Designing a minibinder against alkaline shock protein 23

A methionine on a helix of alkaline shock protein 23, from Bacillota, offers a binder two kinds of contact: a flexible, oily side chain to lean on and a backbone that can form a hydrogen bond. Around it lies a largely hydrophobic surface with a few charged residues.

Target sequence: MGKEERQNSNYTIMDNEGTGRVQISNEVITIIAGLAATETKGVASMAGNITNELVSRMGIKSLSRGVKVTVENGIVNVDLTLNLDYGYSVPKTCQKVQEKVKTAIENMTGLTVENVNVQIANVMMESGK

Starting minibinder, 77 residues: SLPPSQQIPVRFPDKDGNPVTVRVPKSLYDPKSGRFTLSPEDSAYYLFRIREYRPDLTYVEFHRLMDEAAEEYRRQQ

The two are predicted to dock like this:
């Protein structure tokens, strides 16, 4: 049984002498990634397994759906699964998602993002069906 | 959505210095600790709500704003 980074789901992002440490959980990082991804034009929603009850009740838990974050020595890797809107370039939209997610995590937390890997589950149909 | 009487105001200046209020459900405030007890979901949600007005806001600064709002609310009780 190895020592896995996931068992230490809180990561230090500031260590102030006399006032203590600030830590961020893996779960907060996953939601940050989901929020940044869905704010990108052309992204319809996050994809992945989540119960309909959780989605209905809170809405924001759907944003961690389809997001996997691993952190090792202050280096973040993100895997995303997305649904895209009709009419957007897949490669360009994915590149914008990668940039926005990386920027959001780095600016908010000070951690370094190594990779943002994007998988497209669906491209939504034109509004006419 | 909650009625205004069940919300706690978080007040801060936007990027231009103009006052802004974001309202947080009272249910997220813990009267025993005098602080908000936010889930990861609520933390990220309110962080992004405030960043709509302060795009440079860090996670550390967000917590300071939330603690200030909780202290203000506690003093009014």
């Amino acid at each position: 049984m190895g020592k896995e980074e996931r068992q230490n789901s809180n990561y230090t992002i500031m260590d102030n002498e006399g006032t203590g440490r600030v830590q961020i959980s893996n779960e907060v990082i996953t939601i940050i990634a989901g929020l940044a991804a869905t704010e990108t034009k052309g992204v319809a929603s996050m994809a992945g397994n989540i119960t309909n009850e959780l989605v209905s009740r809170m809405g924001i838990k759907s944003l961690s759906r389809g997001v996997k974050v691993t952190v090792e020595n202050g280096i973040v890797n993100v895997d995303l699964t997305l649904n895209l809107d009709y009419g957007y370039s897949v490669p360009k939209t994915c590149q914008k998602v990668q940039e926005k997610v990386k920027t959001a995590i780095e600016n908010m937390t000070g951690l370094t993002v190594e990779n943002v890997n994007v998988q497209i589950a669906n491209v939504m149909m034109e509004s006419g069906k | 959505s909650l009625p205004p009487s069940q919300q706690i105001p978080v007040r801060f200046p936007d990027k231009d210095g103009n006052p802004v209020t974001v309202r947080v459900p009272k249910s997220l405030y813990d009267p025993k600790s005098g602080r908000f007890t936010l889930s990861p979901e609520d933390s990220a949600y309110y962080l992004f709500r405030i960043r709509e007005y302060r795009p440079d806001l860090t996670y550390v600064e967000f917590h300071r704003l939330m603690d200030e709002a909780a202290e203000e609310y506690r003093r009014q009780q």

The structures here are computational predictions, and every outcome comes from scoring their interfaces, with nothing measured.

At the start, the binder's first helix lies against target Glu27, Ile31, Ile32, Leu35, Ile60, Lys61 and that methionine, Met108. Its second helix covers target Ile13, Met14, Val22, Ile24 and Val28. Each round makes one or more swaps in the working design, the best version so far.

Round 1. Problem: Binder His63, on the second helix, has no steady contact with the target. What does His63→Gln do? Solution: Computed binding goes up, and the swap joins the working design. Gln63 rests against Val22 on a target strand, perhaps because its flexible side chain settles where a rigid ring cannot.

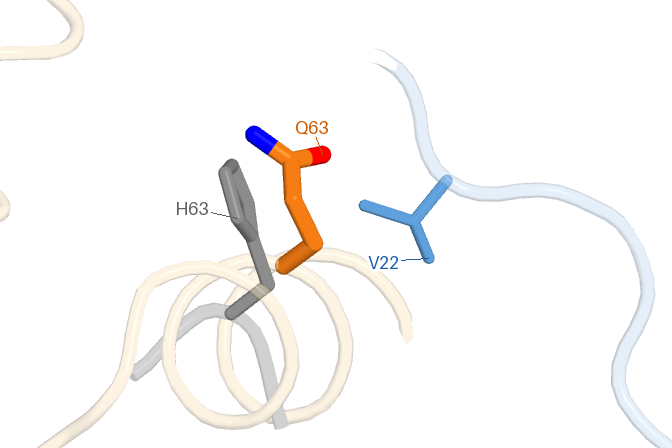
His63→Gln beside target Val22, with the old side chain in gray, the new one in orange and the target in blue. Dashes in these pictures mark polar contacts in a single prediction; the description keeps to bonds found in a majority of the models.

Round 2. Problem: Binder Asp42, on the first helix, forms a salt bridge with target Arg57. What follows the charge reversal Asp42→Lys? Solution: The ranking holds about level, so Asp42 stays. The lysine finds no lasting partner, while binder Glu41 gains target Ile60 and binder Tyr59 loses target Val28. The salt bridge seems dispensable.

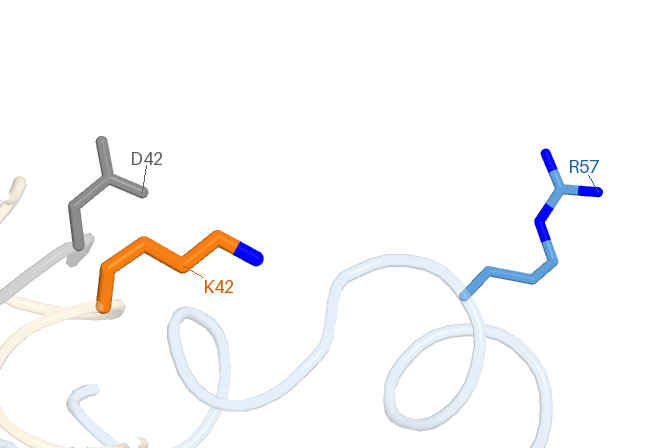
Asp42→Lys beside target Arg57.

Round 3. Problem: Binder Tyr45, on the first helix, lies against target Ser56 and Ile60. How does Tyr45→Glu fare? Solution: It ranks higher and is carried forward. Glu45 only grazes target Ile60, so packing does not explain the gain. A negative charge may suit the neighborhood of target Arg57, though no salt bridge appears.

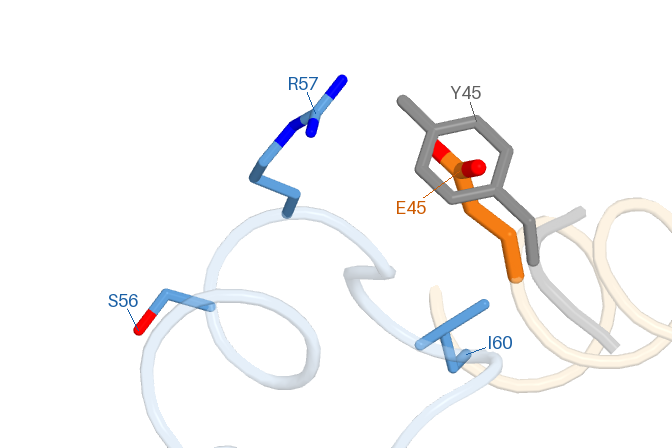
Tyr45→Glu with target Ser56, Arg57 and Ile60.

Round 4. Problem: On the first helix, binder Glu41 forms a salt bridge with target Lys61 while sitting near the like charge of target Glu27. Binder Phe48 covers target Ile32, Leu35, Ile60 and Met108. What comes of Glu41→Asp with Phe48→Arg? Solution: Computed binding drops sharply, and both are discarded. The binder has no reliable predicted placement. Aspartate may fall short of the lysine, and arginine brings charge into an oily patch, so either could be responsible.

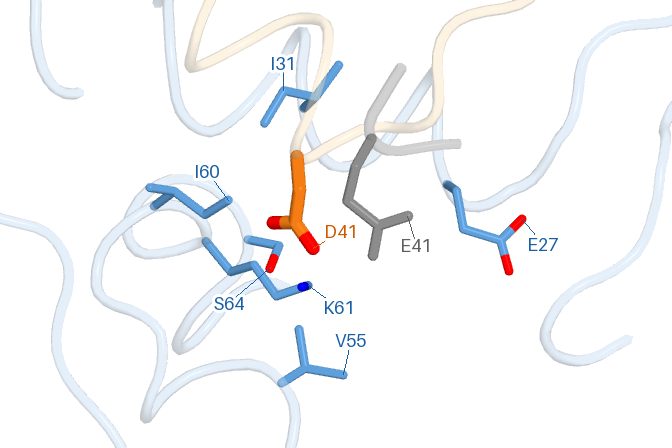
Glu41→Asp among target residues including Glu27, Ile31, Ile60 and Lys61.

Round 5. Problem: With binder Glu41 still paired to target Lys61 and binder Phe48 on the oily patch, what about Glu41→Val plus Phe48→Met? Solution: This variant ranks far lower and is set aside. How it docks is uncertain. Valine cannot form the salt bridge and methionine is floppier than a ring, but their effects cannot be separated.

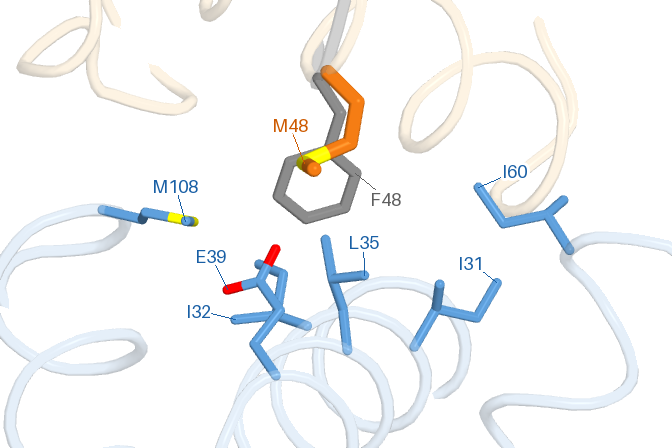
Phe48→Met, overlaid on the earlier design's pose, near target Ile32, Leu35, Ile60 and Met108.

Round 6. Problem: Binder Glu45 skims target Ile60, and binder Val60, on the second helix, nestles against target Ile13, Met14 and Val22. What happens with Glu45→Ser and Val60→Ile? Solution: The pair is predicted to impair binding greatly and is not kept. Ser45 has no stable contact, while the new isoleucine keeps valine's partners. The first helix gains some packing, but binder Gln63 loses target Val22. Crowding at the strands or the missing charge could explain the decline.

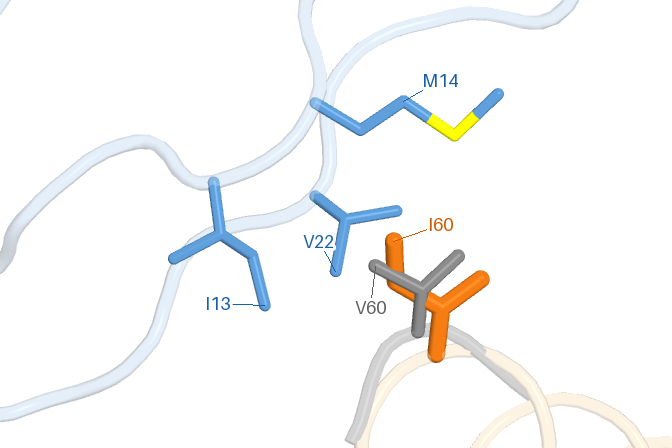
Binder Val60→Ile against target Ile13, Met14 and Val22.

Round 7. Problem: Binder Glu41 pairs with target Lys61, and binder Val60 sits on the target's strands. Where do Glu41→Arg and Val60→Ala lead? Solution: Computed binding goes far down, leaving the working design as it is. No trustworthy pose emerges. Arginine could repel the lysine, and alanine could leave a gap at the strands.

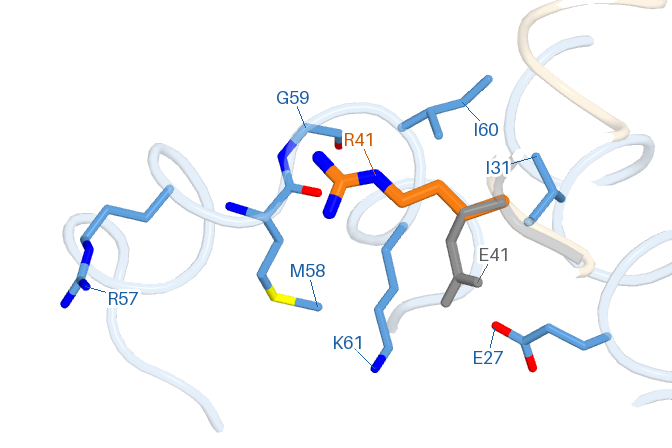
Glu41→Arg, overlaid on the earlier design's pose, near target Glu27, Arg57, Ile60 and Lys61.

Round 8. Problem: Binder Glu41 reaches target Lys61, and binder Gln63 touches target Val22. What is the effect of Glu41→Asp with Gln63→His? Solution: The variant ranks much lower and is dropped. Its position on the target is unresolved. Histidine undoes the first round's swap, but the starting design docks with it, which casts suspicion on the shorter acid without isolating it.

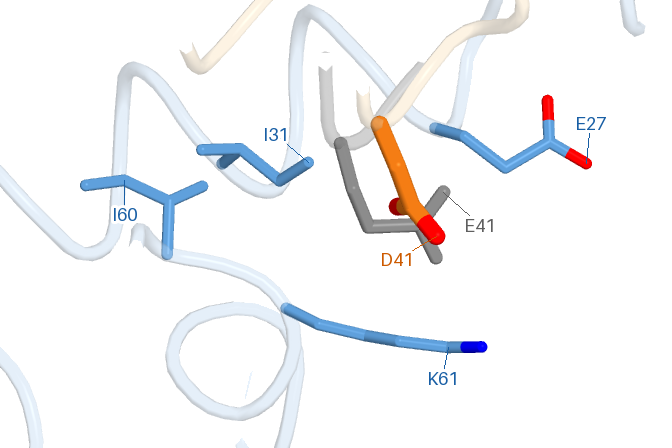
Glu41→Asp with target Glu27, Ile31, Ile60 and Lys61.

Round 9. Problem: Binder Leu47, on the first helix, just brushes target Met108. What does Leu47→Tyr bring? Solution: Computed binding goes down, so the swap is not adopted. Tyr47 presses on target Ile32 and Met108, but its neighbors shift. Binder Phe48 trades target Ile32 for Glu39, binder Tyr59 trades target Val22 for Met108, and binder Arg51 leaves Met108. The adjacent rings at 47 and 48 may compete for room.

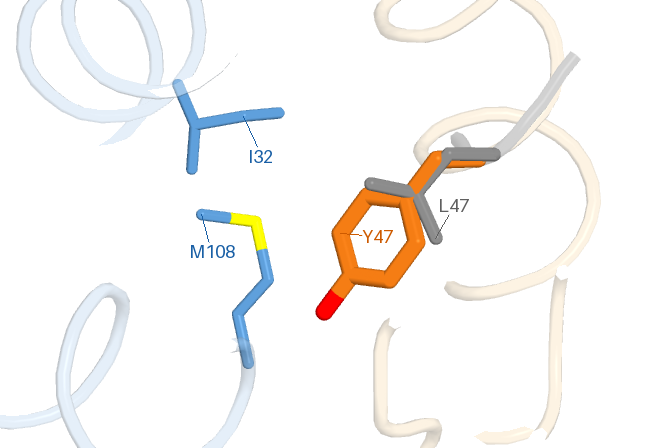
Leu47→Tyr with target Ile32 and Met108.

Round 10. Problem: Binder Pro40, early in the first helix, leans on target Glu27. How does Pro40→Glu compare? Solution: It ranks far below the working design, which keeps its proline. The model cannot place the variant with confidence. Glutamate would put one acid beside another, and it also gives up the rigid ring that may shape this end of the helix.

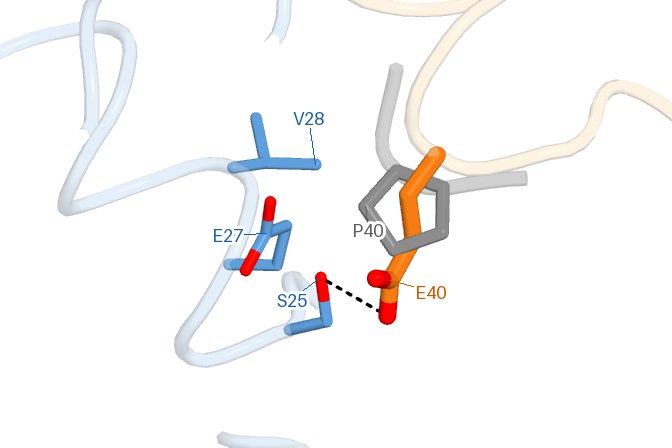
Pro40→Glu near target Ser25, Glu27 and Val28.

Round 11. Problem: Binder Leu47 lightly touches target Met108, while binder Phe48 spans target Ile32, Leu35, Ile60 and Met108. What do Leu47→Tyr and Phe48→Leu do together? Solution: Computed binding rises sharply, and both enter the working design. Tyr47 covers target Ile32 and Met108, and Leu48 covers Ile32 and Leu35, although binder Arg51 loses target Met108 and binder Tyr59 loses target Val22. Only Leu48 distinguishes this variant from round 9, so the smaller neighbor plausibly makes room for the tyrosine. Its value without Tyr47 is unknown.

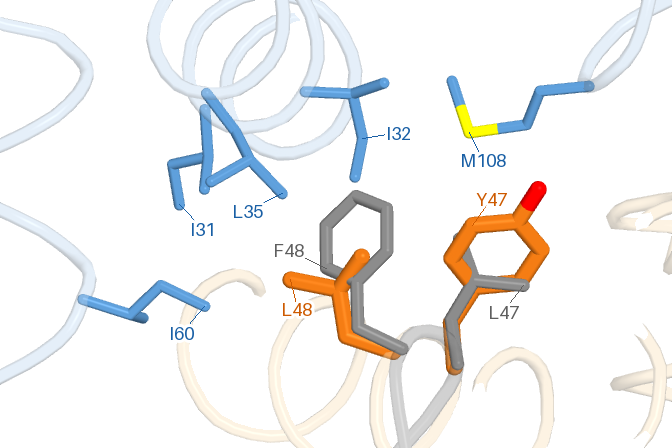
Leu47→Tyr and Phe48→Leu with target Ile31, Ile32, Leu35, Ile60 and Met108.

Round 12. Problem: Binder Arg23, on the second strand, makes no lasting target contact. What results from Arg23→Glu? Solution: Predicted binding is essentially unchanged, and Arg23 remains. The glutamate finds no partner either, probably lying too far from the target for its charge to matter.

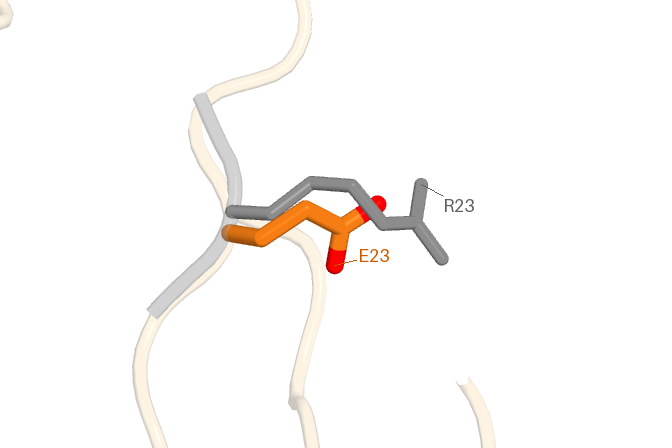
Arg23→Glu, with no target residue close enough to draw.

Round 13. Problem: Binder Pro40 meets target Glu27, and binder Gln63 meets target Val22. How do Pro40→Thr and Gln63→Asn play out? Solution: They are predicted to impair binding severely, and neither is retained. The docking is too uncertain to read. Threonine may loosen the helix end, or the shorter asparagine may miss the valine.

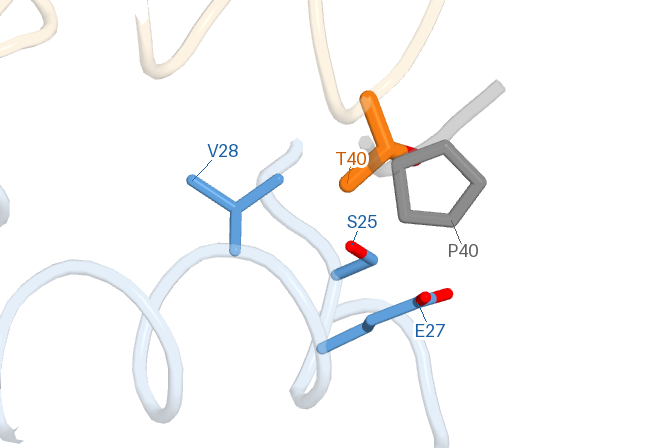
Pro40→Thr near target Ser25, Glu27 and Val28.

Round 14. Problem: Binder Tyr47 lies across target Ile32 and Met108. What does Tyr47→Ile change? Solution: The ranking falls steeply, so tyrosine stays. Ile47 reaches only Met108, and binder Leu48 also loses Ile32, though binder Tyr59 regains target Val22. Leaving Ile32 uncovered by both positions is the likely cost.

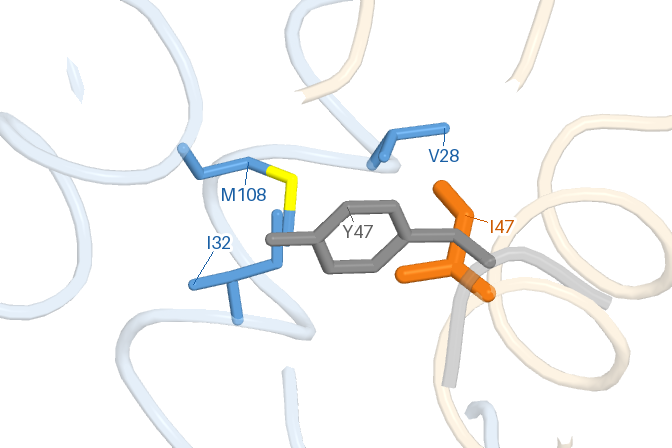
Tyr47→Ile with target Val28, Ile32 and Met108.

Round 15. Problem: Binder Pro13, on the first strand, has no regular partner on the target. What about Pro13→Leu? Solution: The two versions rank about the same, and the working design keeps proline. Leucine likewise stays clear of the target, so its hydrophobic side chain apparently has nothing to add.

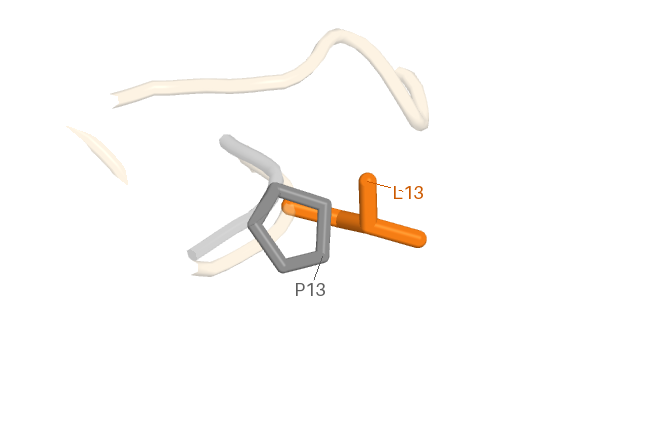
Binder Pro13→Leu, with no target residue near enough to show.

Round 16. Problem: On the first helix, binder Ser43 grazes target Val28, and binder Leu48 rests on target Ile32 and Leu35. What follows Ser43→Lys with Leu48→Glu? Solution: Computed binding plunges, and the pair is rejected. There is no dependable model of the complex. Burying an acid against oily side chains is a likely penalty, though the long lysine may also interfere.

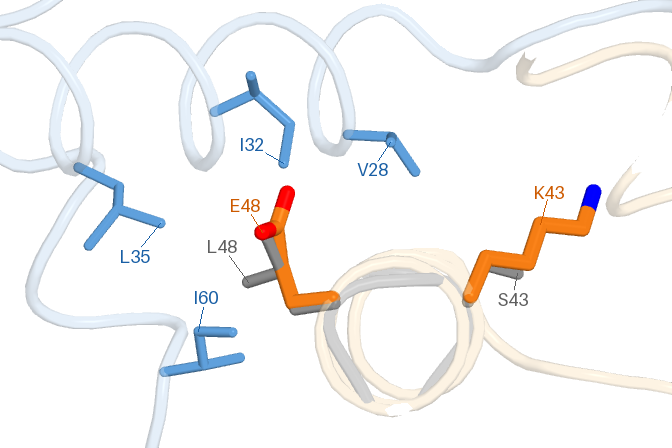
Ser43→Lys and Leu48→Glu, overlaid on the earlier design's pose, with target Val28, Ile32, Leu35 and Ile60.

Round 17. Problem: Binder Ala44, on the first helix, tucks against target Ile31, and binder Glu45 skims target Ile60. How do Ala44→Glu and Glu45→Phe fare? Solution: They rank far lower and are left out. The binding arrangement is unclear. Glutamate may be too large and polar for alanine's spot, while phenylalanine restores a ring like the one removed in round 3.

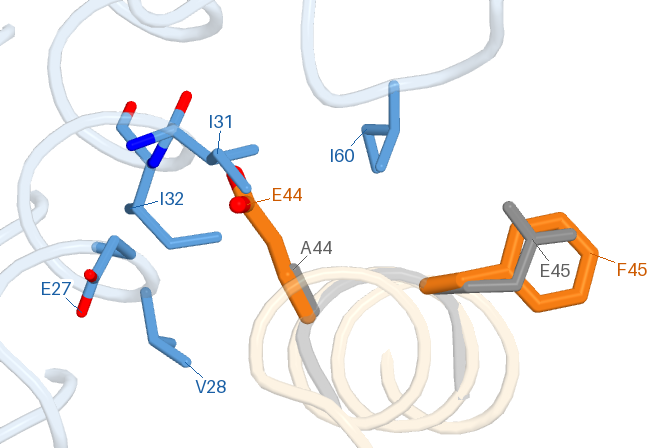
Ala44→Glu and Glu45→Phe, overlaid on the earlier design's pose, with target Glu27, Val28, Ile31, Ile32 and Ile60.

The best design overall is the one from round 11, carrying Tyr45→Glu, Leu47→Tyr, Phe48→Leu and His63→Gln. It ranks far above the start, and its interface is predicted with confidence.

Final sequence: SLPPSQQIPVRFPDKDGNPVTVRVPKSLYDPKSGRFTLSPEDSAEYYLRIREYRPDLTYVEFQRLMDEAAEEYRRQQ

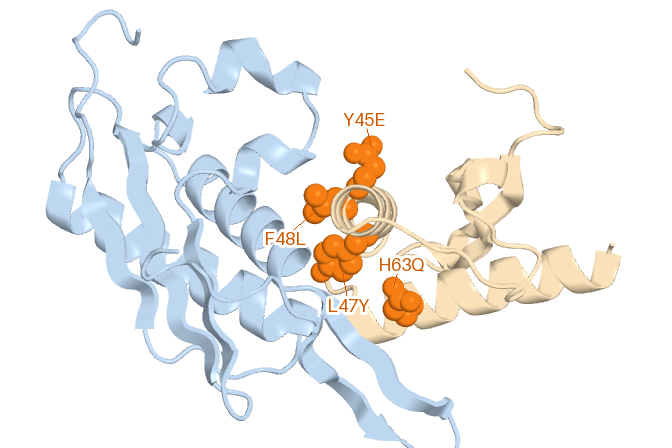
The whole final complex, with the target in pale blue, the binder in pale orange and the side chains that differ from the start as orange spheres.

What does this target want from a binder? The predictions favor well-fitted hydrophobic cover over target Ile32, Leu35 and Met108, supplied by an aromatic Tyr47 beside a smaller Leu48. Earlier on that binder helix, they favor rigid Pro40 against target Glu27, the long acid Glu41 paired with target Lys61, small Ala44 on target Ile31, and glutamate over tyrosine at 45. The case for Glu41 and Ala44 rests on double swaps alone.

On the second helix, binder Tyr59, never varied, covers target Ile13, Ile24 and Val28 and makes a backbone hydrogen bond to target Met108. Compact binder Val60 sits on target Ile13, Met14 and Val22, and glutamine at binder position 63 adds to the cover on Val22.

The predictions argue against neighboring rings at binder positions 47 and 48, isoleucine at 47 and an acid at 40. More tentatively, they discourage charge at 44 or 48, replacing Glu41 and resizing Val60. The swaps tried at binder positions 13, 23 and 42 make little difference to computed binding.